# Mutational analysis of an antibody Fv modelled against NapD

The target is the chaperone NapD from an unclassified Thalassotalea, possibly a single domain of the protein. The binder is an antibody Fv, with heavy (HC) and light (LC) chains each numbered sequentially.

Target sequence: MSETQEYHIASFISQIDVSQKDAAMQSIADTPGAEIHASNEQGKVVFTLEADNQGVIGQRADQLKLAPGMLTLAPVYHQYIEE

Starting design: VH: QVQLVQSGAEVKKPGASVKVSCKASGYTEPINLYNWVRQAPGQGLEWMGLILPRVRFTNYAQKLQGRVTMTTDTSTSTAYMELRSLRSDDTAVYYCARLDAPNRSFYWGQGTLVTVSS VL: DIQMTQSPSSLSASVGDRVTITCKASQNLGKQEGWYQQKPGKAPKRLIYSTSKLQSGVPSRFSGSGSGTEFTLTISNLQPEDFATYYCQQVGFYHGTFGQGTKLEIK

Backbone model:
């Protein structure tokens, strides 16, 4: 149990450039706290990011927006638990 | 908590279609993914596909392309899987499984036996 | 499609044993892999996600490890309720795929 930290998880839906799918998918998979839940051949990807605070999730999402082959990245849901 | 209740067992002839329902009761997350998985008698698990109701996202197993359609009815919290042009090797227990991605809860239906025979 | 190959196909063990089941993927998955348990006549149950994270309510004698193309499920101190069939799976890289399963039987 953390004495002062929040646990955050946010859900994302992204569209990737399928011609760069390997790079884009790997960028998501390599992001700390990322879990890929689904993807399809049209380049839709559903994943979550989790981290100790909201700022870290935002930073990682901002970095993913710039990754090769990332066309769009939209947050859908953000949940946190204080402990 | 969420429960998934599937429609009852069905017996079909080759060439027919079957539509299995999967009704969720309880709380509905903004992001949930319905997977469909089948298991032929004495065999392992076979992933059939998934649907994300919120954005009409579907992805079907390659071998089932053209024969399967997955849909949802958000007003009744029900997912459907329709398999057409049934063959005897489609005899299996069909499971729906729902991932509520934000909280990592994973729920399974009880399974629906579909028997395809002459 | 990604092939997920488990070994062994079946194995016999005694209560109290430690067993290891392996899964090889046909391409690099990072850590995007999970493990399921299924008992006869029952729906599967997720044990492990993201290679090593335990699903809530799963005993700590279950553990997962690996990355890339090789993944391992370890069950320590086997209990009578652990005799079941185990499957590895990936779903994040397009079409989901299960391994063929490993049947764990009591010796």
């Amino acid at each position: 149990m953390s004495e002062t930290q929040e646990y955050h998880i946010a859900s994302f839906i992204s569209q990737i450039d399928v011609s760069q799918k390997d790079a884009a998918m790997q960028s998501i998979a390599d992001t700390p706290g990322a879990e890929i839940h689904a993807s399809n051949e049209q380049g839709k990807v559903v994943f979550t990011l989790e981290a100790d605070n909201q700022g870290v999730i935002g930073q990682r999402a901002d970095q993913l927006k710039l990754a090769p082959g990332m066309l769009t990245l939209a947050p859908v849901y953000h949940q946190y638990i204080e402990e | 908590q969420v429960q998934l209740v599937q429609s009852g067992a069905e017996v079909k002839k080759p060439g027919a279609s079957v539509k299995v329902s999967c009704k969720a009761s309880g709380y509905t997350e903004p992001i949930n993914l319905y997977n469909w998985v089948r298991q032929a008698p004495g065999q392992g698990l076979e992933w059939m596909g998934l649907i994300l109701p919120r954005v009409r996202f579907t992805n079907y197993a390659q071998k089932l392309q053209g024969r399967v359609t997955m849909t949802t009815d958000t007003s009744t919290s029900t997912a459907y899987m329709e398999l057409r042009s049934l063959r005897s090797d489609d005899t299996a227990v069909y499971y729906c499984a729902r991932l509520d991605a934000p909280n990592r809860s994973f729920y399974w239906g009880q399974g629906t036996l579909v028997t395809v025979s002459s | 499609d990604i092939q997920m190959t488990q070994s062994p196909s079946s194995l016999s063990a005694s209560v109290g044993d430690r067993v290891t089941i392996t899964c090889k993927a046909s391409q690099n998955l990072g850590k995007q892999e999970g493990w399921y348990q299924q008992k006869p006549g029952k729906a599967p149950k997720r044990l492990i996600y993201s290679t090593s994270k335990l699903q809530s309510g799963v005993p700590s004698r279950f553990s997962g490890s690996g990355s890339g193309t090789e993944f391992t499920l370890t069950i320590s101190n086997l209990q009578p309720e652990d005799f079941a069939t185990y499957y590895c799976q990936q779903v994040g890289f397009y079409h989901g795929t299960f391994g063929q399963g490993t049947k764990l039987e009591i010796k």

The site centres on the target's strands, chiefly Ala34 to Asn40 and Lys44 to Glu50, flanked by a helix bearing Met25 and a loop bearing Val76 and Tyr77. Binder residues are prefixed HC or LC; unprefixed residues belong to the target. All structures and binding outcomes are computed predictions rather than measurements.

## HC p.Ala101Ile

Should the binder carry HC p.Ala101Ile, its predicted affinity rises. This CDR-H3 position rests against His37 before and after, and the larger hydrophobic side chain plausibly covers the ring more fully. Elsewhere, HC Leu52 gains Val46 and HC Val55 gains Val76, while HC Ile31 leaves Ser11 and LC Tyr94 leaves Glu41. The candidate becomes the running best.

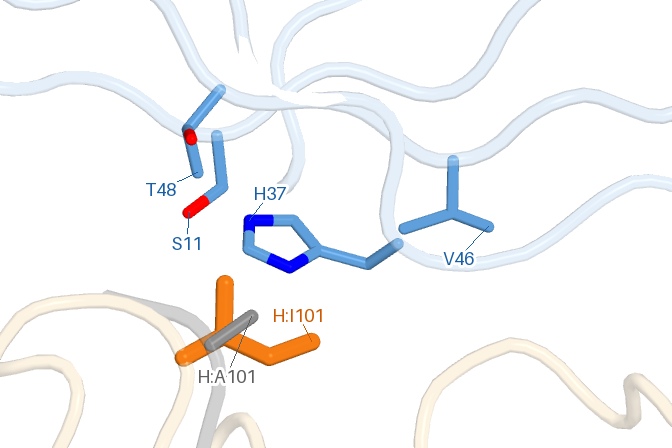
HC p.Ala101Ile near Ser11, His37, Val46 and Thr48, with the old side chain gray, the new orange and target residues blue. Dashes in these pictures mark polar contacts in a single prediction; a bond that most other predictions lack is treated as absent in the text.

## HC p.Val55Tyr and LC p.Asn28Leu

Compared with the running best, HC p.Val55Tyr with LC p.Asn28Leu is predicted to roughly preserve affinity. In CDR-H2, tyrosine keeps valine's contacts with Ile13 and Val76 and also reaches Val46. LC position 28, in CDR-L1, only grazes Gln26 either way. The hydrophobic patch appears to accommodate a ring without rewarding it, and neither mutation is kept.

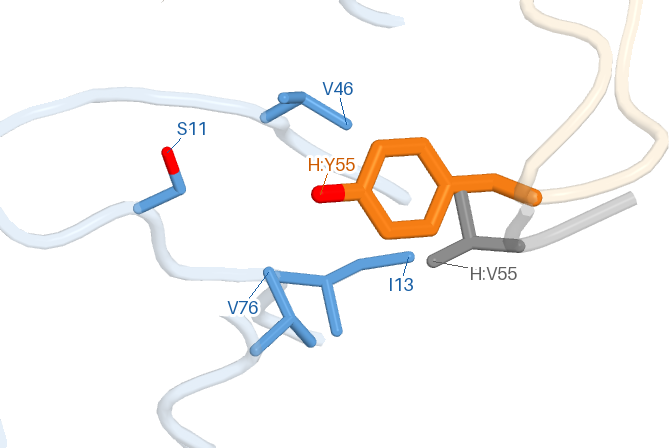
HC p.Val55Tyr with Ser11, Ile13, Val46 and Val76.

## LC p.Tyr94Ser

LC p.Tyr94Ser has little effect on modelled binding. Serine gives up this CDR-L3 residue's packing against Lys21 and Met25 but retains its backbone hydrogen bond to Ser39, suggesting that the main chain matters more here than the ring. The running best stands.

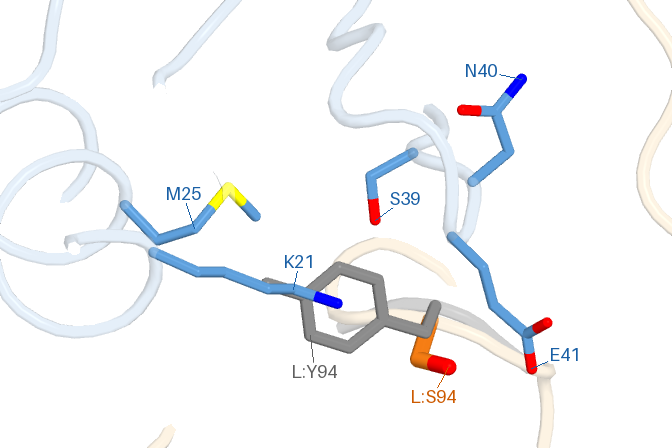
LC p.Tyr94Ser with Lys21, Met25, Ser39, Asn40 and Glu41.

## HC p.Pro102Asp and LC p.Phe93Ser

HC p.Pro102Asp with LC p.Phe93Ser probably leaves the binder less tightly bound, according to the prediction. The CDR-H3 aspartate, like the proline, scarcely reaches Ile9. In CDR-L3, serine forfeits the ring's contact with Met25, and neighbouring LC Gly92 loses its backbone hydrogen bond to Ser39. These losses offer a likely explanation, although the mutations are not separated. Both are discarded.

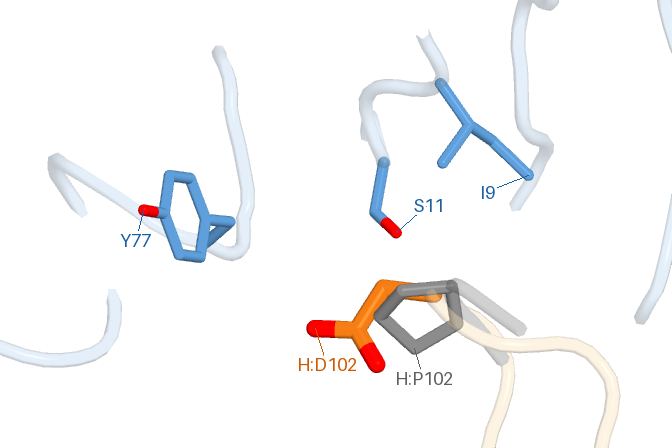
HC p.Pro102Asp with Ile9, Ser11 and Tyr77.

## HC p.Glu29Ser and HC p.Pro30Gly

When HC p.Glu29Ser and HC p.Pro30Gly are introduced, the modelled complex is tighter. Neither CDR-H1 position contacts the target consistently in the running best or the candidate, and the only gain is HC Pro102 settling against Ile9. The contacts thus explain little; a more flexible loop, or less negative charge facing an acidic target, might contribute. Both mutations join HC p.Ala101Ile in the running best.

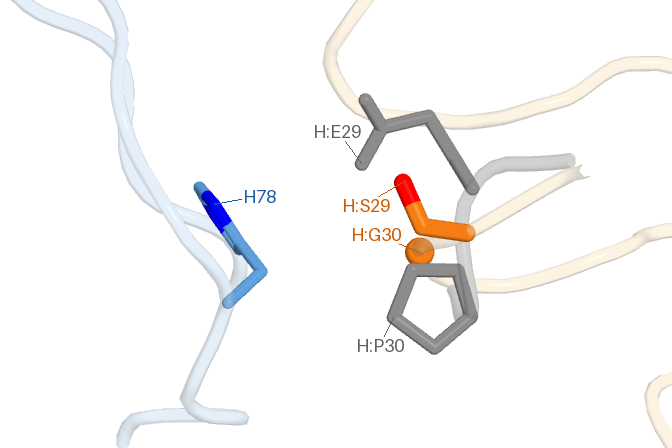
HC p.Glu29Ser and HC p.Pro30Gly with His78.

## LC p.Gly30Tyr and LC p.Tyr94Asp

The candidate carrying LC p.Gly30Tyr and LC p.Tyr94Asp looks like a step backward in predicted binding. The CDR-L1 tyrosine creates a hydrogen bond to Asp22 and packs against Met25 and Gln26. The aspartate, however, loses the backbone bond to Ser39 and sits near the like-charged Glu41. The pose shifts, and HC Leu33 and HC Leu99 leave His37. Since serine was tolerated at LC position 94, repulsion is a likelier cause than the missing ring, though the added tyrosine may also displace the binder. Neither mutation is retained.

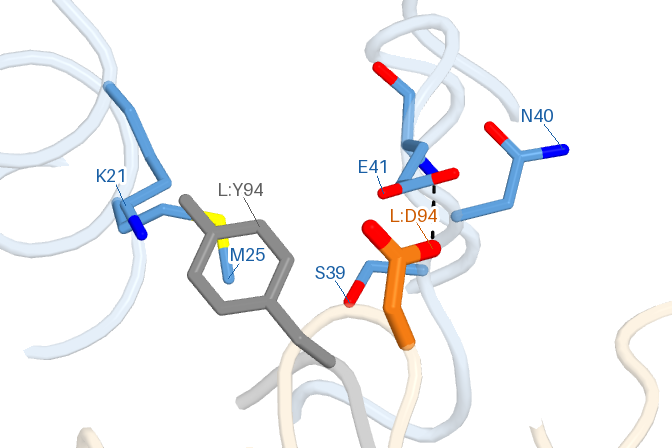
LC p.Tyr94Asp with Lys21, Met25, Ser39, Asn40 and Glu41.

## LC p.Phe93Trp and LC p.Tyr94Phe

Should the binder carry LC p.Phe93Trp and LC p.Tyr94Phe, its expected affinity falls. Tryptophan extends from Met25 to Gln26, and phenylalanine keeps the tyrosine's contacts while adding Met25. Yet LC Gln32 loses its hydrogen bond to the Ala34 backbone, and HC Val55 leaves Val76. Extra bulk against the helix may unsettle the fit elsewhere. The pair is set aside.

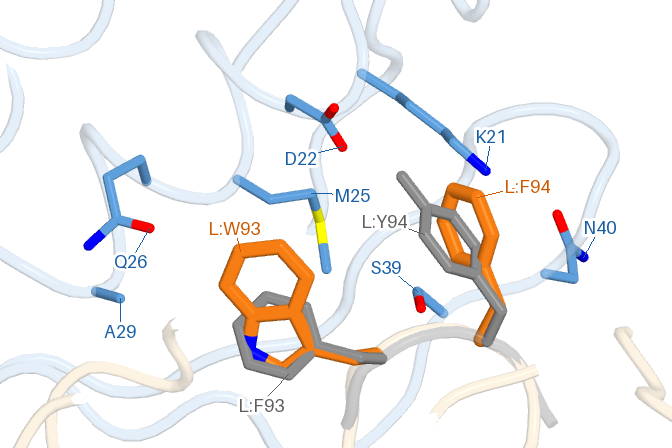
LC p.Phe93Trp and LC p.Tyr94Phe with Lys21, Asp22, Met25, Gln26, Ala29, Ser39 and Asn40.

## HC p.Arg104Glu

Relative to the running best, HC p.Arg104Glu is predicted to reduce affinity. The CDR-H3 arginine forms salt bridges with Glu35 and Glu50 and a hydrogen bond with Thr48. Glutamate loses these and places a negative charge beside Glu35, which a new hydrogen bond to His37 apparently cannot offset. Arginine stays.

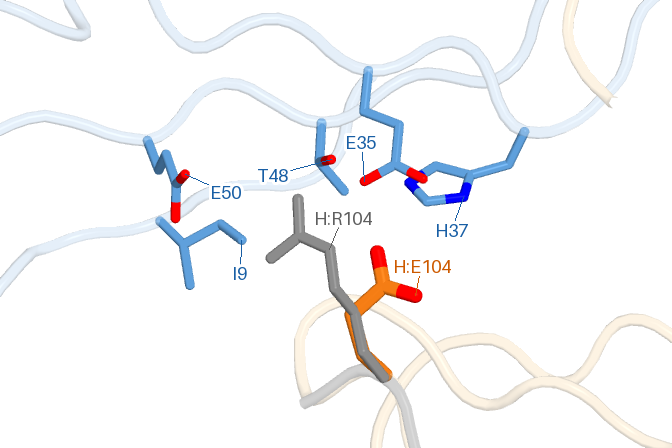
HC p.Arg104Glu with Ile9, Glu35, His37, Thr48 and Glu50.

## HC p.Pro102Leu and LC p.Phe93Leu

HC p.Pro102Leu with LC p.Phe93Leu leaves computed binding about the same. HC Leu102 keeps Ile9 but not His78, and LC Leu93 only brushes Met25. The bond from LC Gln32 to Ala34 lapses again, so its loss alone need not be costly. New packing of HC Ile31 on Tyr77 and HC Ile101 on Thr48 may compensate. The running best is unchanged.

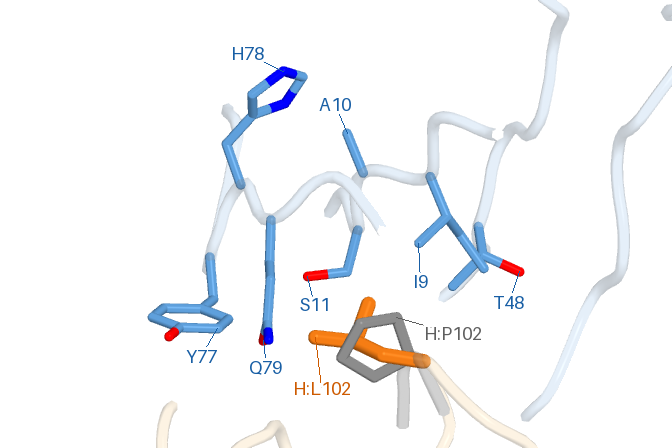
HC p.Pro102Leu with Ile9, Ser11, Thr48, Tyr77, His78 and Gln79.

## LC p.Gly92Tyr

LC p.Gly92Tyr probably loosens the binder's hold, as modelled. The ring packs against Met25, Ala29 and Ile36, but the backbone hydrogen bond to Ser39 disappears. Glycine presumably lets CDR-L3 approach the strand closely, an advantage that added hydrophobic contact does not replace. The mutation is rejected.

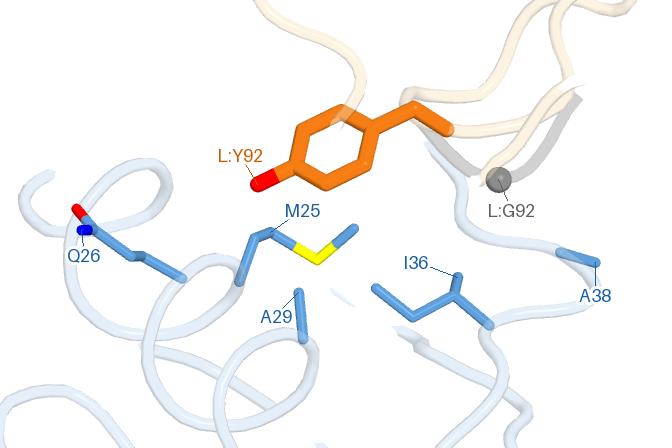
LC p.Gly92Tyr with Met25, Gln26, Ala29, Ile36 and Ala38.

## HC p.Val55Pro and LC p.Ser50Arg

When HC p.Val55Pro and LC p.Ser50Arg are introduced, the predicted complex is little different in strength. The CDR-L2 arginine exchanges serine's hydrogen bond to Glu35 for packing against Gly33 and Glu35 and a salt bridge with Glu50; LC Arg46 also pairs with Glu35. Proline keeps Ile13 but loses Val76, and other CDR-H2 contacts with Ser39, Val46 and Tyr77 lapse. Gains and losses may cancel, and neither mutation is carried forward.

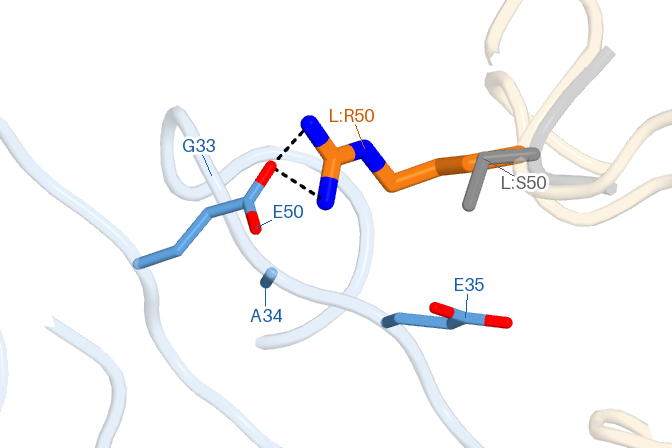
LC p.Ser50Arg with Gly33, Ala34, Glu35 and Glu50.

## LC p.Gln32Met

The LC p.Gln32Met candidate looks like a setback for predicted affinity. In CDR-L1, the glutamine amide hydrogen bonds to the backbone of Ala34 and Ile36. Methionine is similar in size and still packs against Ile36, but forms neither bond, which suggests that this strand needs a polar partner. Glutamine is retained.

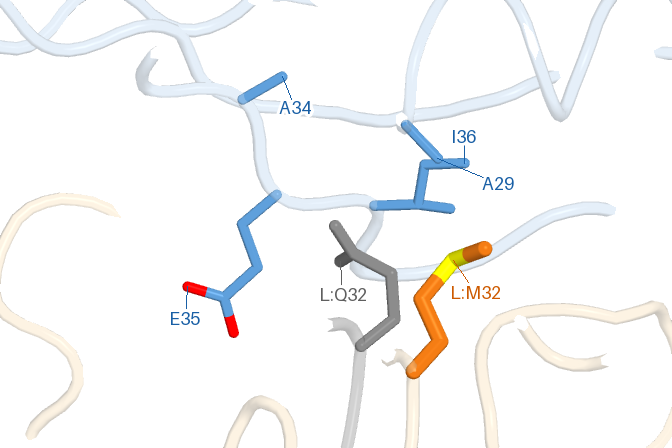
LC p.Gln32Met with Ala29, Ala34, Glu35 and Ile36.

## HC p.Arg54Thr and LC p.Phe93Val

Should the binder carry HC p.Arg54Thr and LC p.Phe93Val, its computed affinity declines. The CDR-H2 arginine's hydrogen bond to the Tyr77 backbone and the phenylalanine's packing on Met25 both vanish, as does the bond from LC Gln32 to Ala34. The replacements seem too short to reach the target, though their separate costs are unknown. Both are dropped.

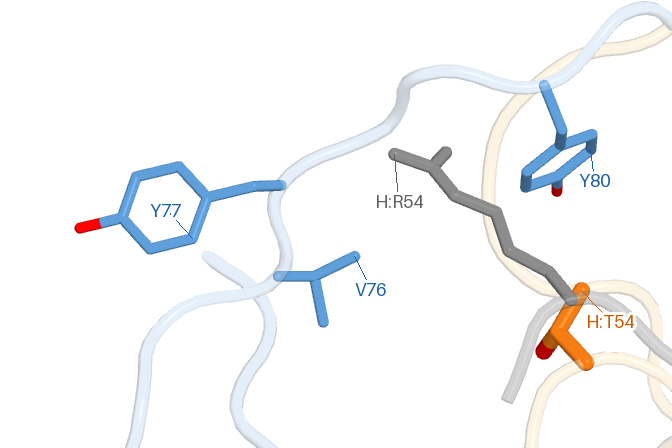
HC p.Arg54Thr with Val76, Tyr77 and Tyr80.

## HC p.Ile31Lys and HC p.Leu52Gln

Against the running best, HC p.Ile31Lys with HC p.Leu52Gln is predicted to lower affinity. The CDR-H1 lysine abandons Val76 for packing on Tyr77 and a hydrogen bond to Gln79, while the CDR-H2 glutamine all but loses Val46. Polar side chains are probably poor partners for these valines. Neither mutation is adopted.

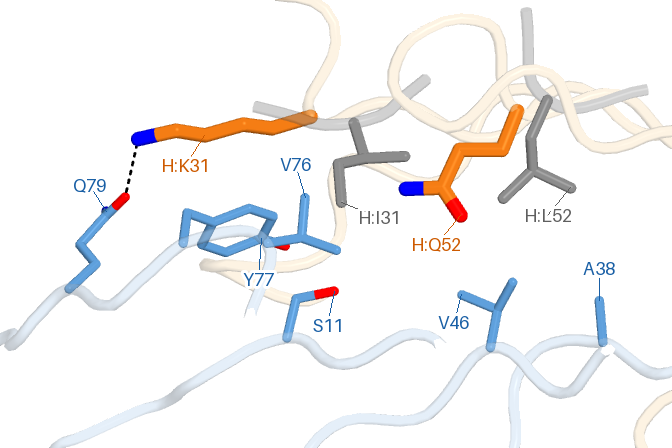
HC p.Ile31Lys and HC p.Leu52Gln with Ser11, Ala38, Val46, Val76, Tyr77 and Gln79.

## LC p.Gln32Tyr

LC p.Gln32Tyr weakens modelled binding. Tyrosine still packs against Glu35 and Ile36 and bonds to the Ile36 backbone, while LC Lys31 takes over the bond to Ala34. However, HC Leu33 and HC Leu99 leave His37, and HC Arg54 loses Tyr77. Polarity alone therefore seems insufficient; glutamine may supply it at the size that fits. The running best stands.

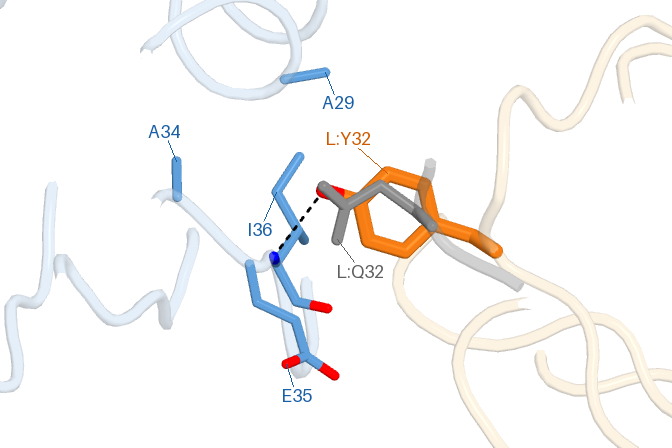
LC p.Gln32Tyr with Ala29, Ala34, Glu35 and Ile36.

## The final design and the preferences of NapD

The best design overall carries HC p.Glu29Ser, HC p.Pro30Gly and HC p.Ala101Ile. It is predicted to bind far better than the starting design, with a confidently modelled interface.

Final design: VH: QVQLVQSGAEVKKPGASVKVSCKASGYTSGINLYNWVRQAPGQGLEWMGLILPRVRFTNYAQKLQGRVTMTTDTSTSTAYMELRSLRSDDTAVYYCARLDIPNRSFYWGQGTLVTVSS VL: DIQMTQSPSSLSASVGDRVTITCKASQNLGKQEGWYQQKPGKAPKRLIYSTSKLQSGVPSRFSGSGSGTEFTLTISNLQPEDFATYYCQQVGFYHGTFGQGTKLEIK

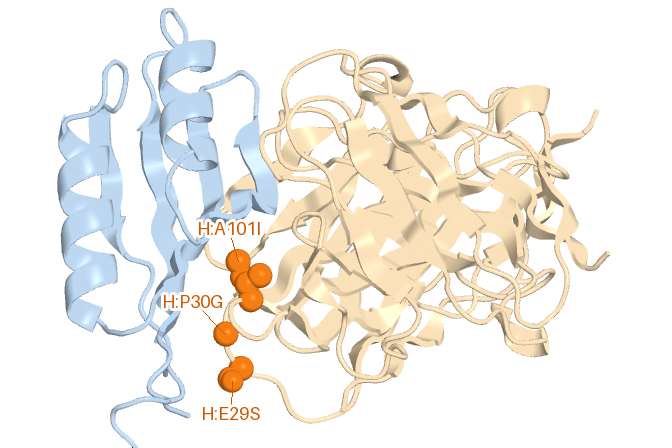
The whole final complex, with NapD pale blue, the binder pale orange and side chains that differ from the start as orange spheres.

The predictions favor close pairing with the strand from Ala34 to Ser39, through a glutamine amide at LC position 32 and the main chain of LC Gly92 and LC Tyr94. They favor positive charge facing Glu35 and Glu50, supplied by HC Arg104 and LC Lys53. Hydrophobic side chains suit His37 (HC Leu33, HC Leu99 and HC Ile101), Val46 (HC Leu52) and Val76 (HC Ile31). HC Phe57 covers Ala38 to Asn40 but is never varied.

Paired mutations more tentatively support phenylalanine or leucine at LC position 93, small residues at HC positions 29 and 30, and a long hydrogen bond donor at HC position 54. The predictions disfavor acidic residues near Glu35 and probably Glu41, polar replacements against the valines, and bulk that gains local packing at the expense of hydrogen bonds to the strand.